User: Which surface of the target, a DUF7768 domain-containing protein from Bacillota, does this nanobody cover?

Target: MGLKKVYIVHPLRGDIHNNEQKIARVCRDIADNRPDILPLSPVLAFDFFDPDTEPVEAMQYCLELLACTDEVWVYNQWWKSEGCQAEICFAGCRGIPIRFMGPGMGSGE

Starting nanobody: EVQLVESGGRLVRTGGSLRLSCAASGFISGIELTGWFRQAPGKEREVVAAISSRDGSAWHADFVKGRFTISRDNAKNTVYLQMNSLKPEDTAVYYCAALMETPDGGYYFYWGQGTQVTVSS

This is the structural model for those sequences.
């Protein structure tokens, strides 16, 4: 019995440093409180891409990772992020369940 | 409950232009994101473009950048896909879908029935 693979959708661009810290906290909280879940952040996994000059390349990897996951969890002001919009639509296209983790920031269950 | 009705699909020549419309009715205040999708015969459905209901931020797939533009008219509750420089490879059924919050706090895509776009050489 493996872990449930959950793809983490979170804005990055606009404030990369702060968003990376928020994403790390989200993943850490999941690891601490939901040992049945494997949180998969494309931001943390693919931080070797420059988000300002390589967005197409990064998105290709993100969608490949998303396609391998069981569920998508969406955080923060996703509606301001083109990348988040693409990830959400791709999940819809593939029938992968989507959860929004509360209004704004991290107020999930 | 939202209803989505696509229109505007037809036969056009290579290099031509076409504008698709997705009219939303019913419980439209719950729409968070609207997307255009397409499926050619024998191929997987793919994401073409998306637009946020909250601030109008939009995303376009790389294979349509520079040629297709998603937009919305809030007064008409309609989302458009302007398609320029059409190629035979763009031949597909085009679907619109809207992301909606369900009563239990989840989110779900509601799909239209599709409109056929055929690009002839």
């Amino acid at each position: 019995m493996g872990l449930k693979k959950v793809y983490i959708v979170h804005p990055l661009r606009g404030d990369i440093h702060n968003n990376e810290q928020k994403i790390a906290r989200v993943c850490r909280d999941i690891a601490d409180n939901r040992p049945d879940i494997l949180p998969l952040s494309p931001v943390l996994a693919f931080d070797f891409f420059d988000p300002d000059t390589e967005p197409v390349e990064a998105m290709q990897y993100c969608l490949e990772l998303l396609a391998c996951t069981d569920e998508v969890w969406v955080y923060n002001q996703w509606w301001k992020s083109e990348g988040c919009q693409a990830e959400i639509c791709f999940a819809g296209c593939r029938g992968i369940p989507i959860r929004f983790m509360g209004p704004g920031m991290g107020s999930g269950e | 409950e939202v209803q989505l009705v696509e229109s505007g699909g037809r036969l056009v020549r290579t290099g031509g232009s076409l504008r698709l419309s997705c009219a939303a009715s019913g419980f439209i205040s719950g729409i968070e994101l609207t997307g255009w999708f397409r499926q050619a015969p024998g191929k997987e459905r793919e994401v073409v473009a998306a637009i946020s209901s909250r601030d109008g931020s939009a995303w376009h797939a790389d294979f349509v950048k520079g040629r297709f533009t998603i937009s919305r008219d809030n007064a008409k509750n309609t989302v458009y896909l302007q398609m320029n420089s059409l190629k035979p490879e763009d031949t597909a059924v085009y679907y619109c879908a809207a992301l909606m919050e369900t009563p239990d706090g989840g989110y779900y895509f509601y799909w239209g029935q599709g409109t056929q776009v055929t690009v002839s050489s």

Advisor: Mainly a helical stretch from W78 to R94 and the strand from I98 to F100, numbering sequentially along each chain. The binder's CDR1 and CDR2 meet the helical part, its framework covers target C89 and C93, and CDR3 reaches the strand. The structures and every shift in binding are computed, not measured.

User: What does L99Q in the binder's CDR3 do?

Advisor: The modelled interaction gets much weaker. Leucine rests against target F100, whereas the glutamine variant has no reliable placement. A polar amide probably suits that aromatic neighbour poorly.

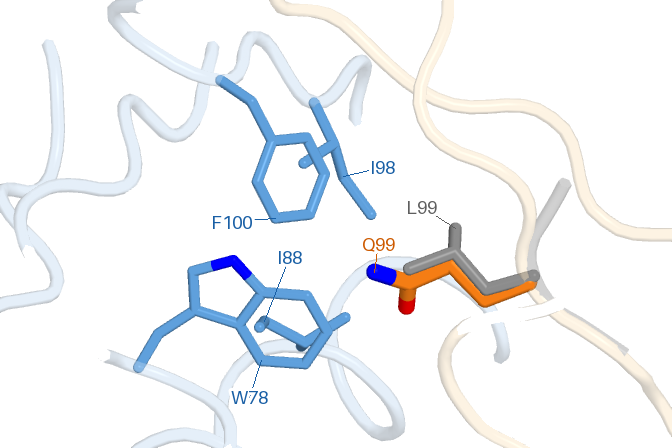
L99Q overlaid on the earlier pose near target W78, I88, I98 and F100, with the old side chain gray, the new one orange and target residues blue. Throughout, dashed lines are the polar contacts of just the one model drawn; a bond that most other predictions lack is treated as absent in the text.

User: And F109L, also in CDR3?

Advisor: This variant is predicted to bind far worse. Phenylalanine spans target I88, C89, G92 and I98. Leucine may be too small to replace it in this setting, though the complex is too uncertain to show new contacts.

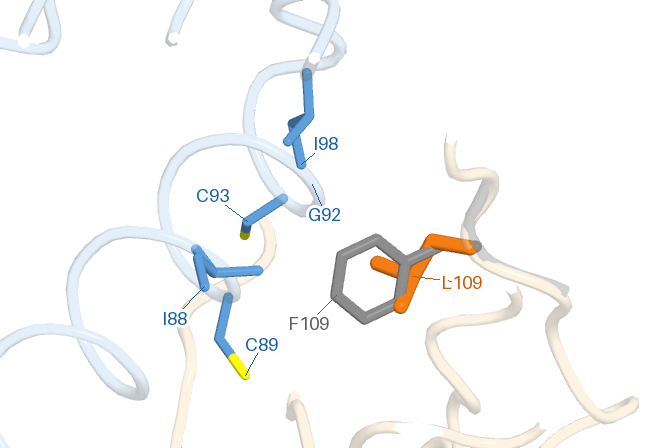
F109L overlaid on the earlier pose, with target I88, C89, G92, C93 and I98.

User: What about S52M in CDR2 with L99G and Y107F in CDR3?

Advisor: Predicted binding is far worse. Binder S52 only grazes target W79 and Q85, while L99 and Y107 touch target F100. The variant cannot be placed reliably. Losing leucine's bulk could matter, but no replacement is isolated.

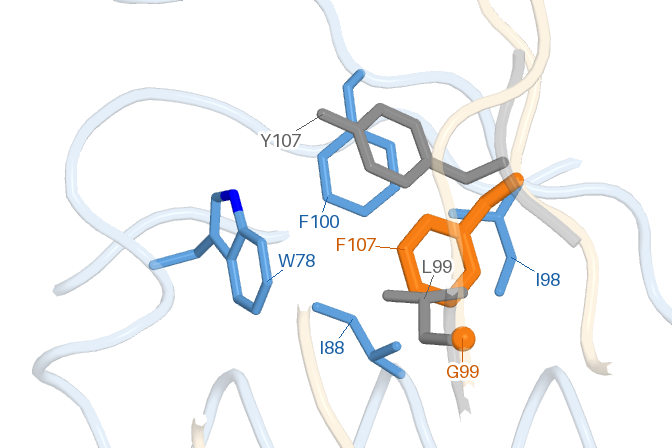
Y107F and L99G, with target W78, I88, I98 and F100.

User: How does G106V in CDR3 fare?

Advisor: The modelled interaction gets stronger, making this the working design. Glycine has no steady contact, while valine lies against target P97 and R99, plausibly adding nonpolar coverage along the strand. Elsewhere, binder D55 gains contact with target W79, binder E44 loses its salt bridge to R94, and binder F109 leaves I98.

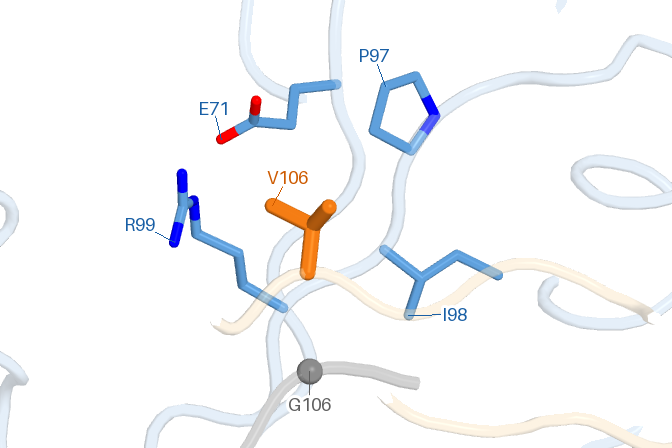
G106V, with target E71, P97, I98 and R99.

User: What if R54I and D55V in CDR2 accompany Y107F?

Advisor: That is predicted to bind worse than the working design. Both CDR2 positions lose target W79, binder E32 leaves W78, and binder S57 loses its backbone hydrogen bond to Q85. Like tyrosine, F107 touches target I98 and F100 and forms a backbone-to-backbone hydrogen bond with I98, so the CDR2 replacements seem the likelier cause.

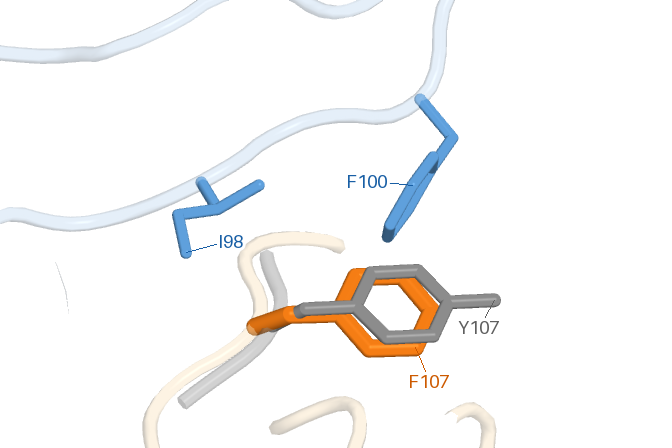
Y107F, with target I98 and F100.

User: And E32M in CDR1?

Advisor: Predicted binding is essentially unchanged, so E32 stays. Methionine keeps glutamate's contact with target W78 and adds F100, without evident benefit.

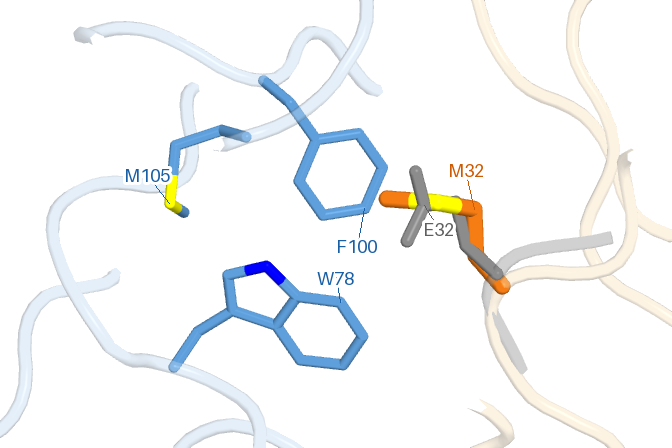
E32M, with target W78, F100 and M105.

User: What happens with Y107D?

Advisor: The modelled interaction becomes far weaker. The backbone bond to target I98 and the F100 contact survive, but packing against I98 disappears, as does binder D55's contact with W79. A short, charged side chain probably covers this hydrophobic patch badly.

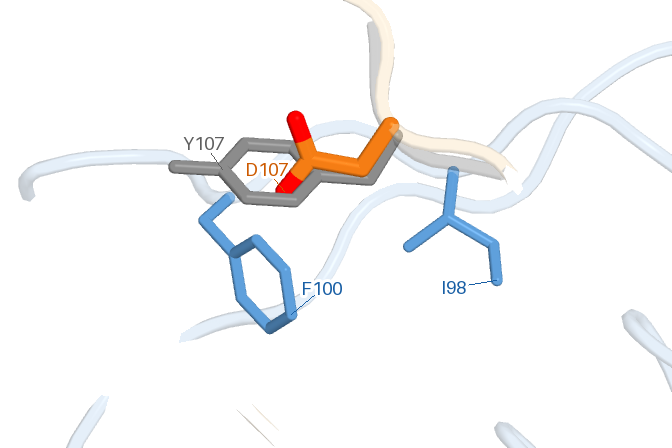
Y107D, with target I98 and F100.

User: How about L33R in CDR1, with S52R and Y107E?

Advisor: The variant is predicted to bind much worse, and its placement is uncertain. In the working design, L33 touches target W78, Q85 and I88, S52 skims W79 and Q85, and Y107 covers I98 and F100. Burying new charges is probably costly, though their separate effects are unknown.

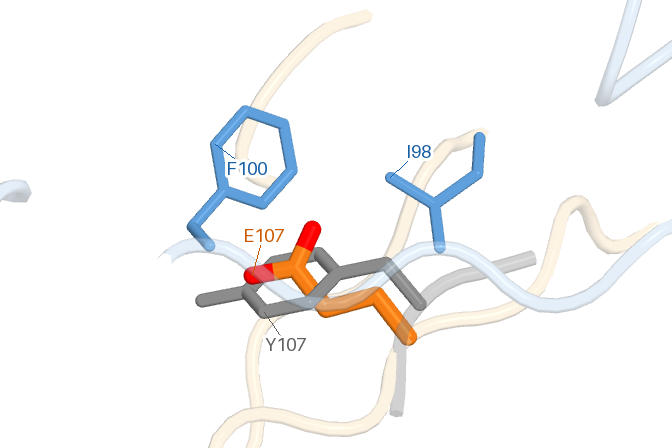
Y107E, with target I98 and F100.

User: What does A50Y in CDR2 do?

Advisor: It makes the modelled interaction much weaker. Tyrosine presses against target Q85 and C89, which alanine hardly reaches, but binder L33 and S57 lose their Q85 contacts and binder D55 loses W79. The large ring seems to crowd its neighbours away.

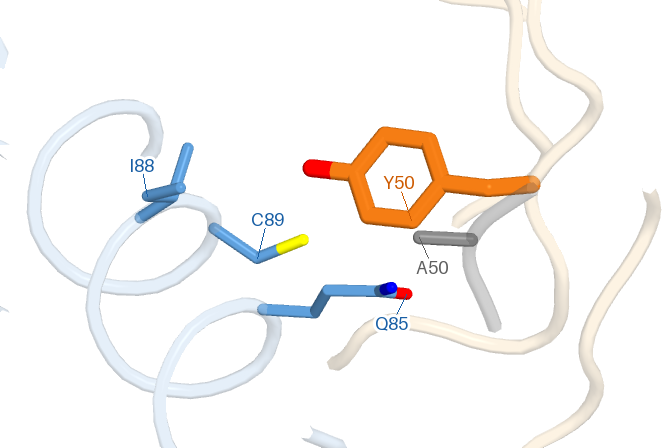
A50Y, with target Q85, I88 and C89.

User: And W59Y in CDR2?

Advisor: This is predicted to bind better and joins G106V in the working design. Either ring lies against target E82, Q85 and A86. However, binder D55 trades target W79 for a salt bridge with K80, and binder K65 gains one with E82. The smaller ring may let those charges pair.

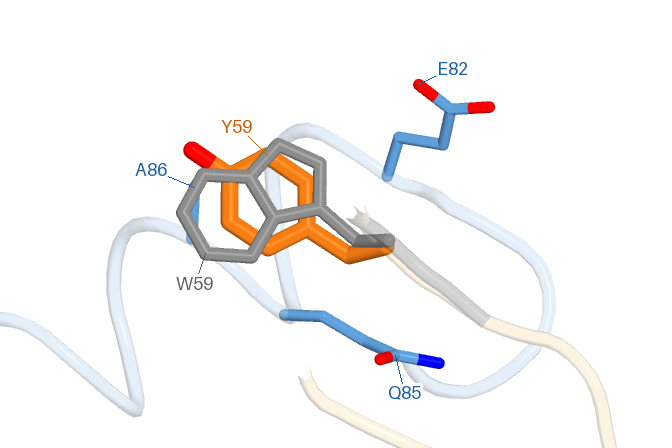
W59Y, with target E82, Q85 and A86.

User: What about Y108K in CDR3?

Advisor: The modelled interaction holds about level, and the replacement is not kept. Lysine gives up tyrosine's contact with target P97 and finds no steady partner, suggesting that contact contributes little.

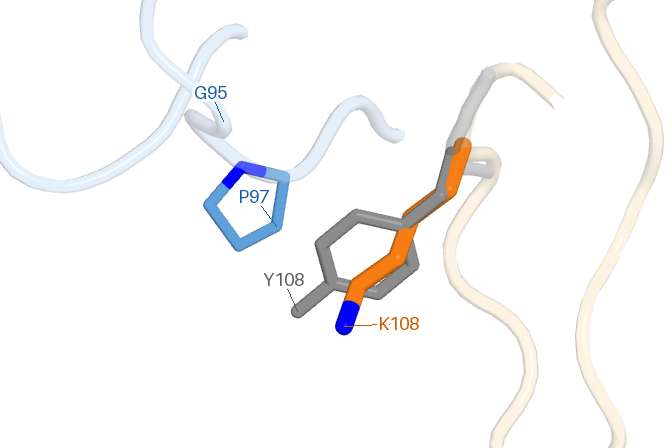
Y108K, with target G95 and P97.

User: How does F109E fare?

Advisor: Far worse binding is predicted, with no trustworthy arrangement of the complex. Phenylalanine covers target I88, C89 and G92, a largely nonpolar surface that probably cannot compensate for burying a carboxylate.

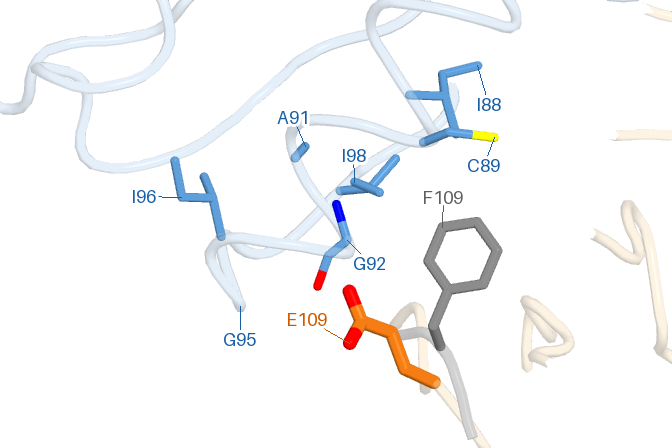
F109E overlaid on the earlier pose, with target residues including I88, C89 and G92.

User: And Y107W?

Advisor: Predicted binding stays about the same, so tyrosine remains. Tryptophan preserves the backbone bond to target I98 and the packing against I98 and F100. The patch apparently accepts a larger ring without rewarding it.

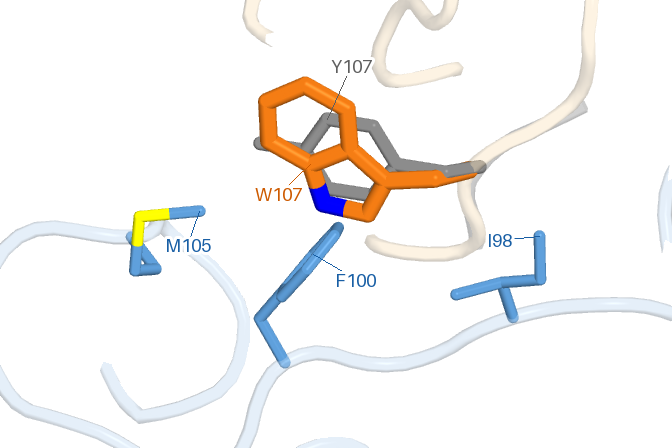
Y107W, with target I98, F100 and M105.

User: What about R54L and S57D in CDR2, with F109M?

Advisor: Together they weaken the modelled interaction. Positions 54 and 57 keep their contacts with target W79 and Q85, but M109 retains only G92, losing I88 and C89. Binder D55's salt bridge also goes. Binder S52, Y108 and W111 gain contacts with target W78, G95 and C93 respectively, apparently too little to compensate. No single replacement can be blamed.

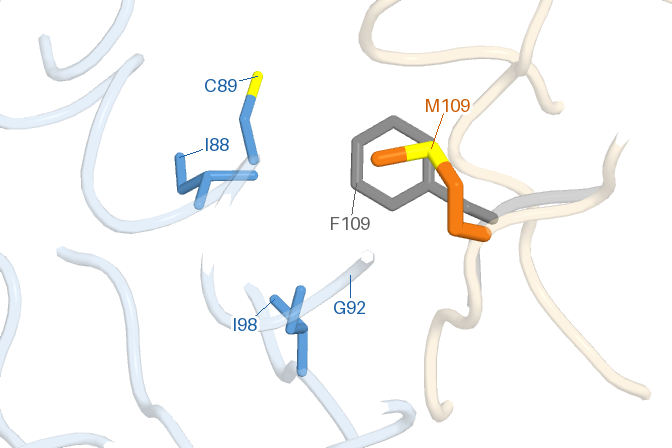
F109M, with target I88, C89, G92 and I98.

User: And Y59W, V106L and Y107W together?

Advisor: The variant is predicted to bind worse. All three positions keep their partners, but the salt bridges to target K80 and E82 vanish. Those arrived with Y59, and Y107W alone is neutral, so reverting position 59 is a plausible cause, although V106L may contribute.

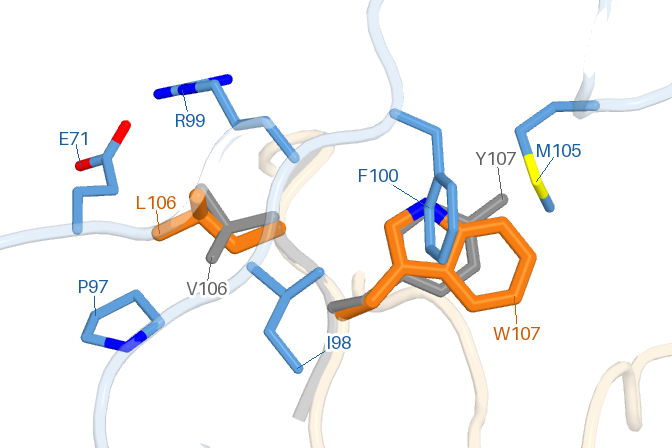
Y107W and V106L, with target residues including P97, I98, R99 and F100.

User: What does A58N in CDR2 do with Y108R and F109L?

Advisor: The modelled interaction gets stronger, and all three enter the working design. R108 keeps the contact with target P97 and adds a hydrogen bond to the backbone of G95. Position 58 still only brushes target E82 and Q85. L109 keeps target G92 but loses I88 and C89, while binder W111 gains C93. Since F109L alone is strongly unfavorable in the starting design, the other changes may make it tolerable here, but credit cannot be assigned.

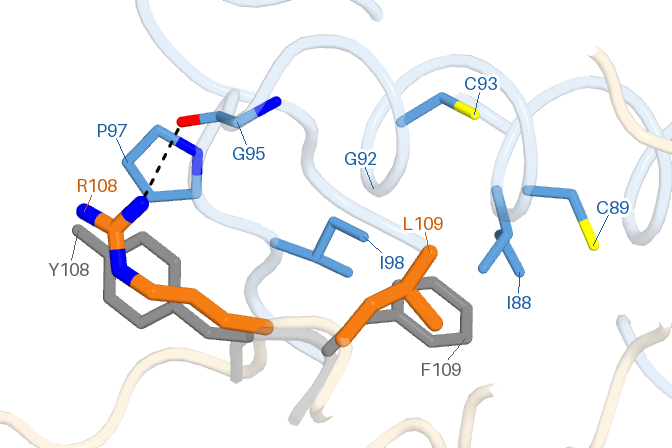
F109L and Y108R, with target residues including I88, C89, G92, G95 and P97.

User: Which design comes out best overall?

Advisor: The one carrying A58N, W59Y, G106V, Y108R and F109L. It is predicted to bind far better than the start, with a confidently modelled interface.

Final nanobody: EVQLVESGGRLVRTGGSLRLSCAASGFISGIELTGWFRQAPGKEREVVAAISSRDGSNYHADFVKGRFTISRDNAKNTVYLQMNSLKPEDTAVYYCAALMETPDGVYRLYWGQGTQVTVSS

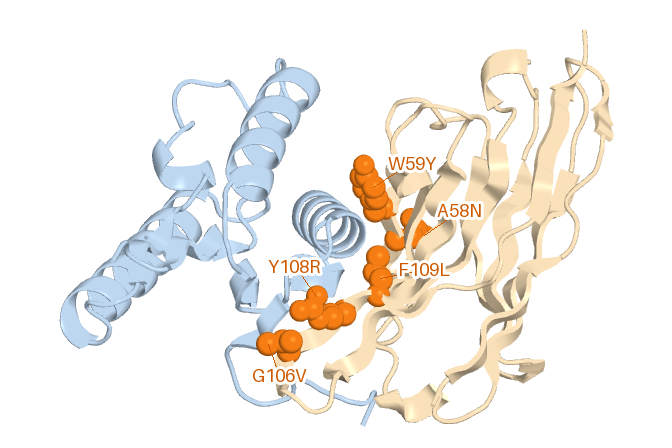
The whole final complex, with the target pale blue, the binder pale orange and side chains that differ from the start as orange spheres.

User: So what does this target want from a binder?

Advisor: Along target P97 to F100, the predictions favor hydrophobic coverage: leucine at binder position 99, valine at 106, and tyrosine or tryptophan at 107, whose backbone pairs with target I98. On the helical surface they favor tyrosine at binder position 59, accompanied by a salt bridge from binder K65 to target E82. Binder L33 and S57 hold target Q85, while framework F37, R45, V47 and W111 cover target C89 and C93.

Binder position 109 appears to need a nonpolar side chain, with leucine favored only in a combination that includes R108 and N58. The predictions argue against glutamine at 99, acidic residues at 107 or 109, and a bulky ring at 50.